The target was holo-[acyl-carrier-protein] synthase.

Target sequence: MIIGIGSDLCDIRRIEKSLERFGDRFTHKVFTETERTRSERKPDRASSYAKRFAAKEACSKALGTGLKRGVHLAGMGVVNLPSGQPTMALTGGALERLKAMVPEGMEPVIHLSLTDDHPYAQAFVIIEALPKR

Starting antibody Fv, with VH and VL each numbered sequentially: VH: EVQLQESGPSLVKPSQTLSLTCSVTGDSVTDNYWSWIRKFPGNKLEYMGYIEDDGSTTYHPSLKSRISITRDTSKNQYYLQLNSVTTEDTATYYCARGKNIYWGQGTSVTVSS VL: DIVLTQSPATLSVTPGDSVSLSCRASQSVGSSLHWYQQKSHESPRLLIKYASTRLSGIPSRFSGSGSGTDFTLSINSVETEDFGMYFCQQSTEGPLTFGGGTKLEIK

Predicted structure:
Amino acid sequence: MIIGIGSDLCDIRRIEKSLERFGDRFTHKVFTETERTRSERKPDRASSYAKRFAAKEACSKALGTGLKRGVHLAGMGVVNLPSGQPTMALTGGALERLKAMVPEGMEPVIHLSLTDDHPYAQAFVIIEALPKR
Amino acid sequence: EVQLQESGPSLVKPSQTLSLTCSVTGDSVTDNYWSWIRKFPGNKLEYMGYIEDDGSTTYHPSLKSRISITRDTSKNQYYLQLNSVTTEDTATYYCARGKNIYWGQGTSVTVSS
Amino acid sequence: DIVLTQSPATLSVTPGDSVSLSCRASQSVGSSLHWYQQKSHESPRLLIKYASTRLSGIPSRFSGSGSGTDFTLSINSVETEDFGMYFCQQSTEGPLTFGGGTKLEIK
């Protein structure tokens, strides 16, 4: 059953400005090591960071909290499954909120879709609760 | 140590397909992104495109209809294919890795009848 | 496409001179501007990434500055091995583009 949905649209140019102004202070505050490693390999890193920023915002909306109640940007990280498909890995307050949303006898699955078409990056997050095996 | 080496023909006739190979040692073609860049007579550089770790490709819009970048993970190689070449495709072709900017030595290709 | 205009096209200098090379972008590239050196019969070599970050092994006489649309590569006290072509390259959006280059040559 779907227990949360969120989306976000991020202006890549705002991410470029944050990289220009703050550099590593911005990226280390907002993004996980996995996200930084992947984004810094790309020739157009700002688009990669923008997609991941949109994913965090979308995830916070899917959790129903926004960036409140212990839900922080760095606690919602984009990762890739072995198939290459993106998803979210949650830690800290975001993980605690996710656990609280899931009905007894069920486990959560996070679906993530990312795209960009300059100057915009977009993310969709769906949180699904499925029966435990 | 990462090393890249271009190989392929030095002469191609107009309307034919240019095919180049980049052989990579010291790294895997599945770990990073891998580019083709060319330098025209007169020192003009063009970033032709690249292939990412997940196999997705990005191409220069002017080349999109006739360029293909592919890889063979078992041989640790990646490839440039440029269809329907003209004399304007005469250039030195380089393969290159990611932002660490390892470059091959380049291979000179002339398109001529 | 983002056009990068490098000036001057040619600089003729004596070893020991200090020089500045200009790169101007047709629209803002933030700090996503990189500088390459290419000597005769060699592959390009990245000197400066993200406007001002010198790569390991690049001599300290090279420095980069600027943001947005106006960028400068400075060489303090040019040495004989510094002669060759210099290119800027932007990575803010596709297609990735290079400047036309500045030739640094001996006077």

All structures and effects on binding described here came from computed models of the complex, not from measurements.

## Round 1: VH D53Y

VH D53, in CDR-H2, formed a salt bridge with target R38. Changing it to tyrosine reduced predicted binding. The ring lay against R38, but the salt bridge was gone, as were the one from VH D54 to R38 and the hydrogen bond from VL T92 to target E16. Ring contact was probably a poor trade for charge pairing, and the starting design remained the parent sequence.

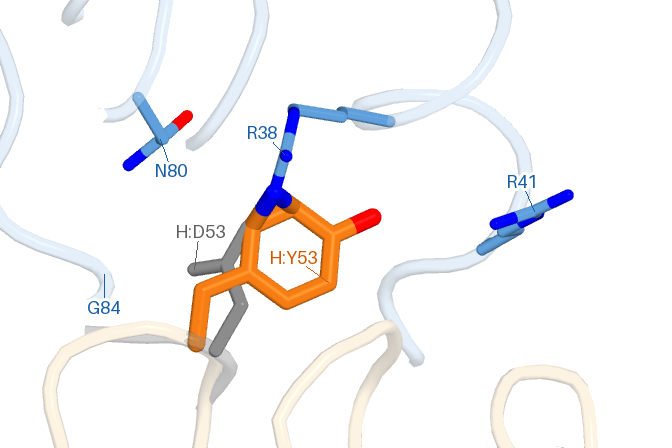
VH D53Y near target R38 and R41, with the old binder laid onto the new pose, the old side chain gray, the new one orange and target residues blue. Each close-up shows one of several predicted models, with close polar atoms joined by dashes; a bond that most other predictions lack is treated as absent in the text.

## Round 2: VH Y33K

VH Y33, in CDR-H1, rested against target R41, K42 and P43. With lysine there, predicted binding was sharply reduced, and the complex could not be modelled reliably. The substitution removed a ring and put a positive charge beside two basic target residues, so lost packing and repulsion were both plausible causes.

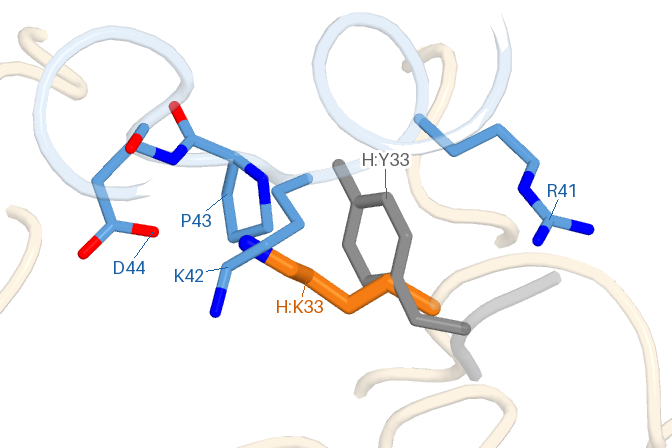
VH Y33K, overlaid on the parent's pose, with target R41, K42, P43 and D44.

## Round 3: VL Y50L

This substitution replaced the CDR-L2 tyrosine that lay against target R45. Predicted binding was greatly reduced, leaving no trustworthy pose. A flat aromatic ring can stack on an arginine's guanidinium group, which branched leucine may have been unable to imitate.

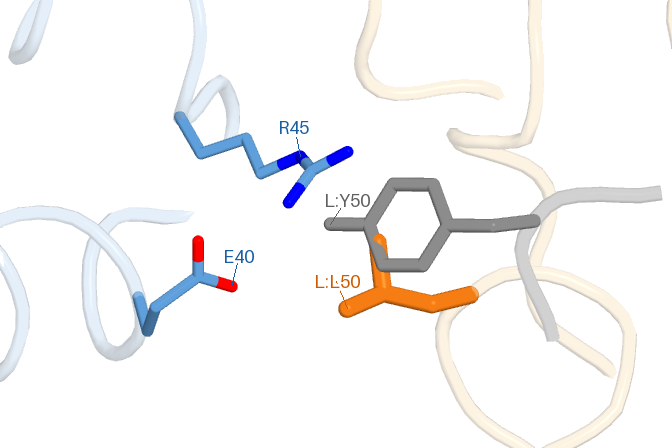
VL Y50L with target E40 and R45.

## Round 4: VH E52D + VL G30N + VL S32H

VH E52 grazed target K42. In CDR-L1, VL G30 brushed target E16 and E20, while VL S32 hydrogen bonded to E16. The combination strongly reduced predicted binding, and the antibody's placement became uncertain. The shorter acid might have fallen short of K42, or the larger CDR-L1 residues might have crowded the target helix, but these effects could not be separated.

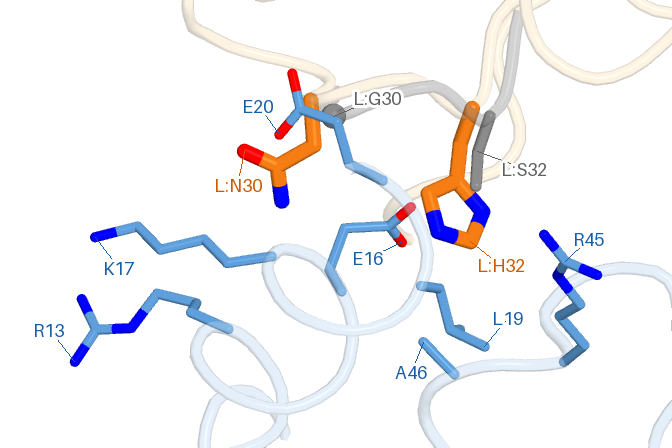
VL S32H and G30N, overlaid on the parent's pose, near target E16, K17 and E20.

## Round 5: VH D31S + VH Y33F + VL E93K

VH D31 made only slight contact with target R41, VH Y33 covered target R41 to P43, and VL E93 in CDR-L3 leaned on and hydrogen bonded to target H118. Predicted binding was reduced.

VH S31 made a backbone hydrogen bond to R41, and VH F33 kept the tyrosine's contacts while also reaching target R38. However, VL K93 touched H118 without hydrogen bonding, VH D54 lost its salt bridge to R38, and VL S67 let go of target E20. These polar losses may have outweighed the gains.

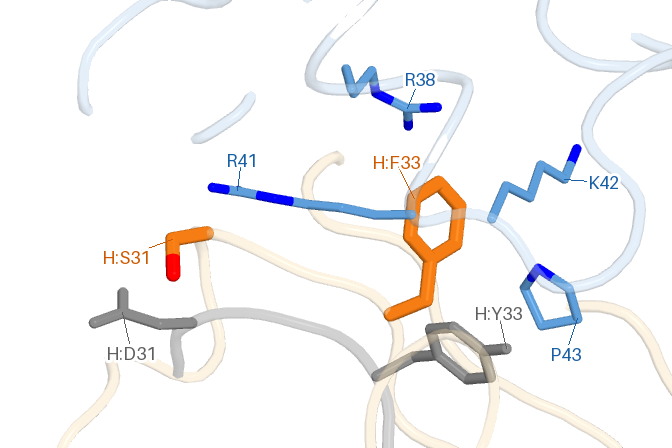
VH Y33F and D31S with target R38, R41, K42 and P43.

## Round 6: VH E52L

Here VH E52, the CDR-H2 residue just within reach of target K42, was changed on its own. The result was a large reduction in predicted binding, with no dependable model of the complex. So light a contact did not explain this. A well-placed acid may have mattered because it offset the positive charge around target R38 and K42, even without close pairing.

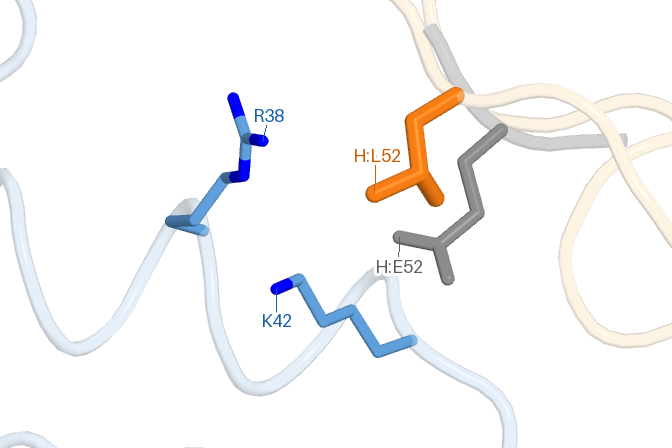
VH E52L with target R38 and K42.

## Round 7: VH D53E + VL G30D + VL Y50K

In the parent sequence, VH D53 paired with target R38, VL G30 skimmed target E16 and E20, and VL Y50 sat against target R45. Together the substitutions reduced predicted binding severely, and no convincing pose emerged. VH E53 kept its charge, but the VL changes put an acid near two glutamates and a lysine near an arginine. Repulsion at either site was a possible cause.

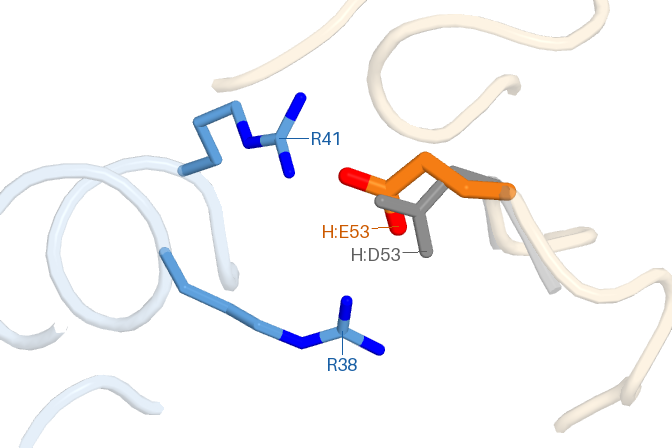
VH D53E, overlaid on the parent's pose, with target R38 and R41.

## Round 8: VH Y33P + VH Y50W + VL Y50H

All three tyrosines touched the target: VH Y33 at R41, K42 and P43, VH Y50 at P43, and VL Y50 at R45. Predicted binding was improved, and this variant became the parent sequence.

VH P33 preserved the tyrosine's contacts, VH W50 extended from P43 to target D44, and VL H50 kept a flat ring on R45. VH D31 also gained a backbone hydrogen bond to R41. On the other side, VH N32 eased away from R41, VH D54 lost its salt bridge to target R38, and VH E52 came close to the like-charged D44. A compact proline and a broad tryptophan may have fitted the target loop better, though no single substitution could be credited.

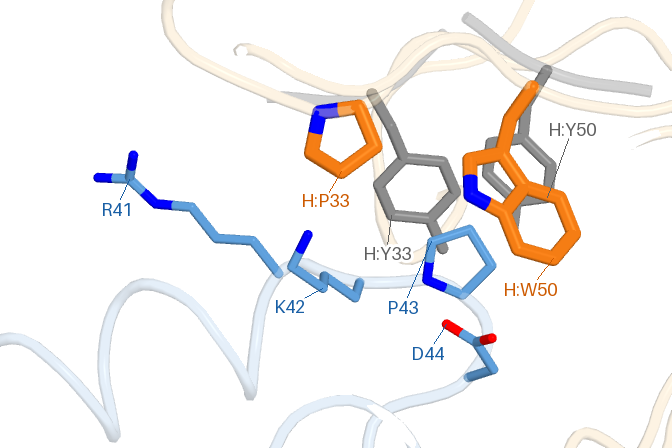
VH Y33P and Y50W with target R41, K42, P43 and D44.

## Round 9: VL S91A

VL S91, in CDR-L3, only just reached target P43 and D44. Alanine improved predicted binding and was carried forward into the parent sequence. Its contact with those residues was just as faint, so direct contacts did not explain the gain. Removing a hydroxyl near the nonpolar proline ring may have made this spot easier to bury.

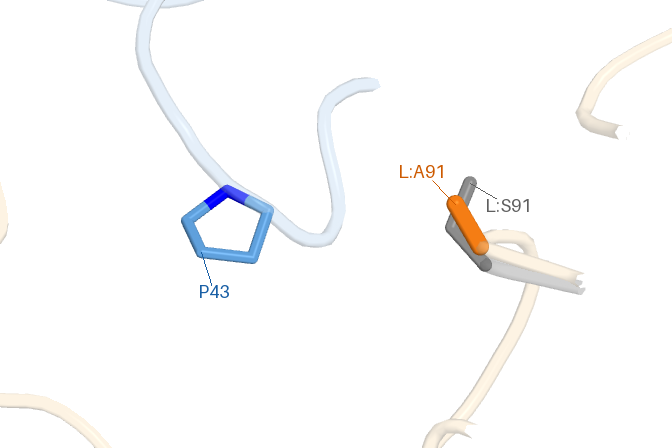
VL S91A beside target P43.

## Round 10: VH D53G

VH D53 still held its salt bridge to target R38 in the updated parent sequence. With glycine in its place, predicted binding was heavily reduced and the pose was unreliable. As in round 1, losing the carboxylate was the likely problem. Glycine also left no side chain against R38 and may have loosened the loop.

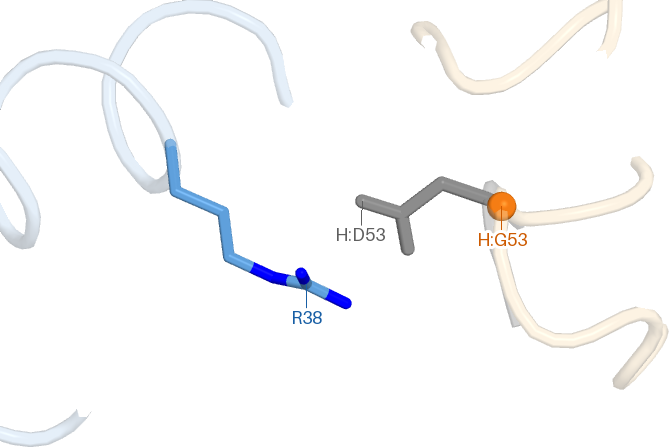
VH D53G, overlaid on the parent's pose, with target R38.

## Round 11: VL E93L

VL E93 both packed against target H118 and hydrogen bonded to it. Predicted binding was much reduced by the change to leucine. The new side chain touched H118 and target I12 but could not make the hydrogen bond, and neighbouring VL T92 kept contact with target E16 while losing its own. As with lysine in round 5, merely touching H118 seemed insufficient, which suggested a need for a hydrogen bond acceptor.

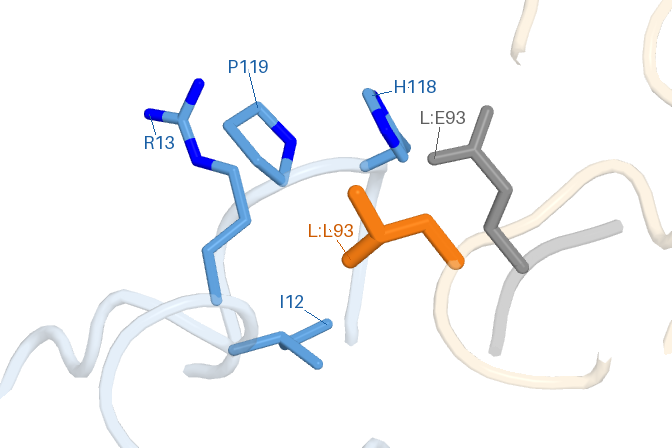
VL E93L with target I12, R13, H118 and P119.

## Round 12: VH S35G + VH G98W + VL G30Y

Each original residue made only marginal contact with the target: VH S35 with P43, VH G98 with R41, and VL G30 with E16 and E20. Predicted binding was essentially unchanged, so the parent sequence was kept.

VH W98 settled against P43, and VL Y30 lay along target R13, E16 and K17. Meanwhile, VH G35 had no consistent contact and framework residue VH Y47 lost its hold on P43. The added surface may simply have balanced what was lost.

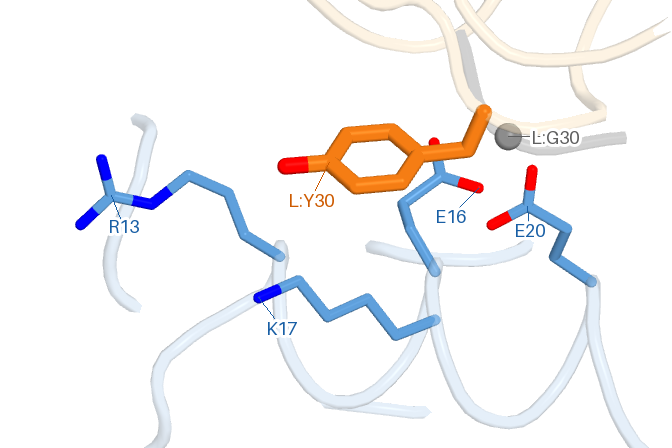
VL G30Y with target R13, E16, K17 and E20.

## Round 13: VH W50Y + VL S31K + VL H50Y

VH W50 covered target P43 and D44, VL S31 touched target E20, and VL H50 rested on target R45. Restoring both tyrosines while adding the lysine reduced predicted binding.

VH Y50 stayed on P43 and hydrogen bonded to D44, VL Y50 stayed on R45, and VL K31 touched E20 without forming a salt bridge. The tryptophan's broader surface might have been worth more than the new hydrogen bond, but either VL substitution could also have been responsible.

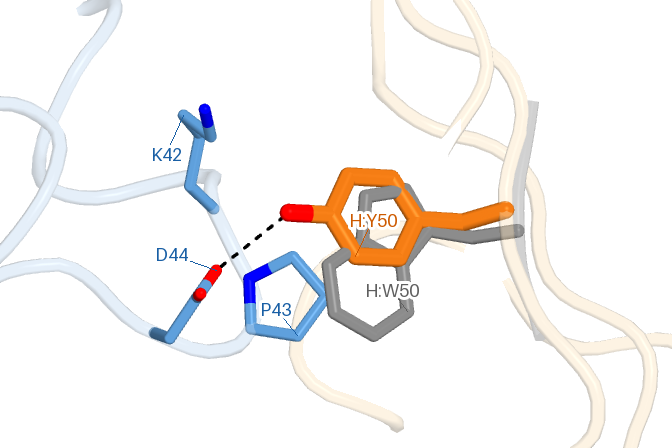
VH W50Y with target K42, P43 and D44.

## Round 14: VH K99W + VL G30K + VL H50W

VH K99, in CDR-H3, lay against target E40 and R41, and its backbone hydrogen bonded to that of R41. VL G30 sat at the edge of target E16 and E20, and VL H50 met target R45. This set produced a steep reduction in predicted binding and no credible pose. Either tryptophan may have been too bulky, and replacing VH K99 also removed a positive charge near E40.

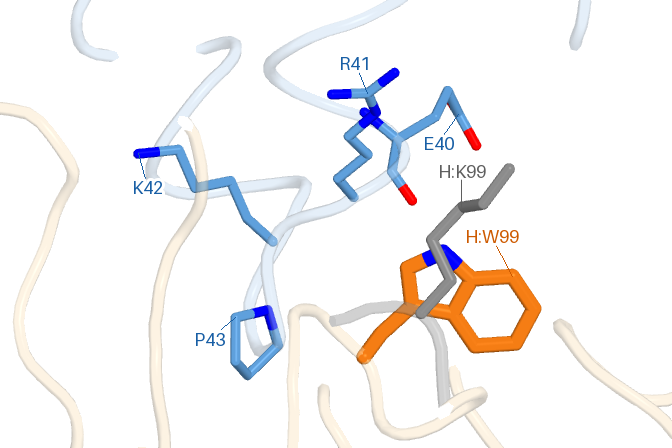
VH K99W with target E40, R41, K42 and P43.

## Round 15: VH G98F + VL H50G + VL L96I

VH G98 made glancing contact with target R41, VL H50 packed against target R45, and VL L96 in CDR-L3 touched target P43. Predicted binding was again greatly reduced, with the binding mode unresolved. Losing the ring on R45 was a reasonable suspect, given round 3. Bulk at VH 98 had been tolerated in round 12, though alongside VH S35G, so neither phenylalanine nor isoleucine could be ruled out.

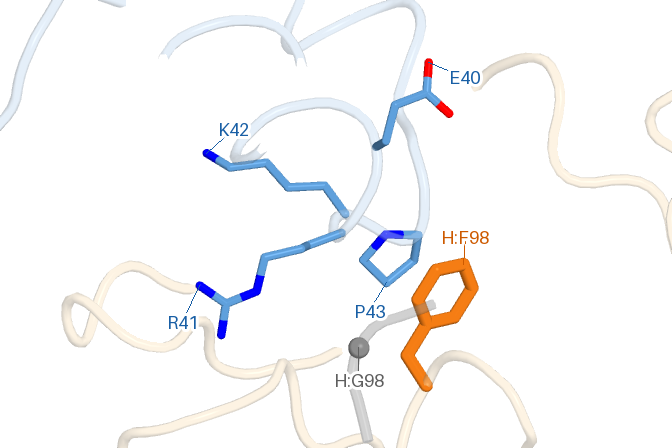
VH G98F with target E40, R41, K42 and P43.

## Round 16: VH N32R + VH P33V + VH D53A

VH N32 lightly touched target R41, VH P33 fitted against target R41 to P43, and VH D53 paired with target R38. The three substitutions reduced predicted binding drastically, and the complex had no well-defined pose. Removing an acid and adding an arginine probably worsened the charge match to this basic patch. The valine's own effect was unknown.

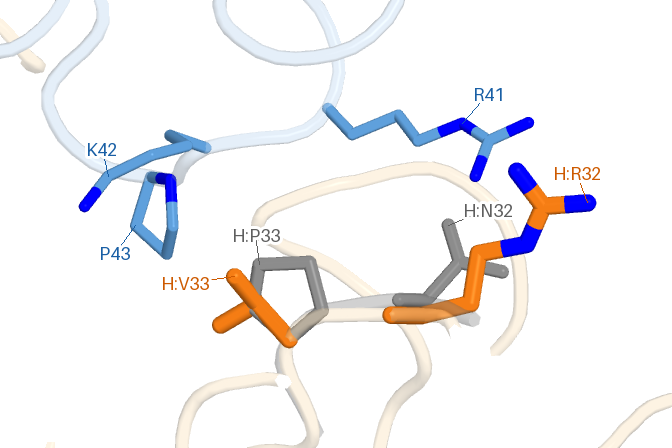
VH P33V and N32R, overlaid on the parent's pose, with target R41, K42 and P43.

## What the predictions favor

The best design came from round 9 and carried VH Y33P + VH Y50W + VL Y50H + VL S91A. Its interface was modelled with confidence, and its predicted binding was improved over the starting antibody.

Final sequence: VH: EVQLQESGPSLVKPSQTLSLTCSVTGDSVTDNPWSWIRKFPGNKLEYMGWIEDDGSTTYHPSLKSRISITRDTSKNQYYLQLNSVTTEDTATYYCARGKNIYWGQGTSVTVSS VL: DIVLTQSPATLSVTPGDSVSLSCRASQSVGSSLHWYQQKSHESPRLLIKHASTRLSGIPSRFSGSGSGTDFTLSINSVETEDFGMYFCQQATEGPLTFGGGTKLEIK

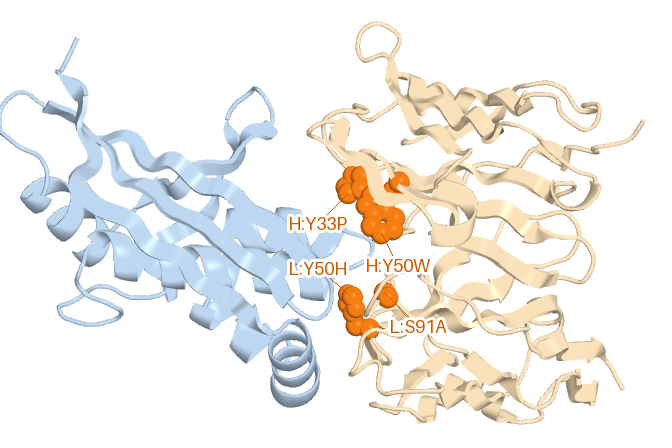
The whole final complex, with the target pale blue, the binder pale orange and side chains that differ from the start as orange spheres.

The interface centred on target R41 to R45. VH P33, Y47 and W50 and VL L96 surrounded target P43, while VH D31 and K99 made backbone hydrogen bonds to R41. The predictions favored close, largely nonpolar packing here, with alanine over serine at VL 91. Against target R45 they favored a modest aromatic ring at VL 50, with histidine in the best design.

The target's basic residues called for acids: in the final model VH D53 formed a salt bridge with R38, and VH E52 with K42. Elsewhere the models favored keeping polar partners, with VL S32 and T92 hydrogen bonding to target E16, VL S67 to target E20, and VL E93 to target H118.

The clearest things to avoid, judging by the single substitutions, were removing the acid at VH 52 or 53, placing lysine at VH 33, and using leucine at VL 50 or 93. Extra aromatic bulk at VH 98 and VL 30 added contacts but no predicted benefit in the combination that retained a pose.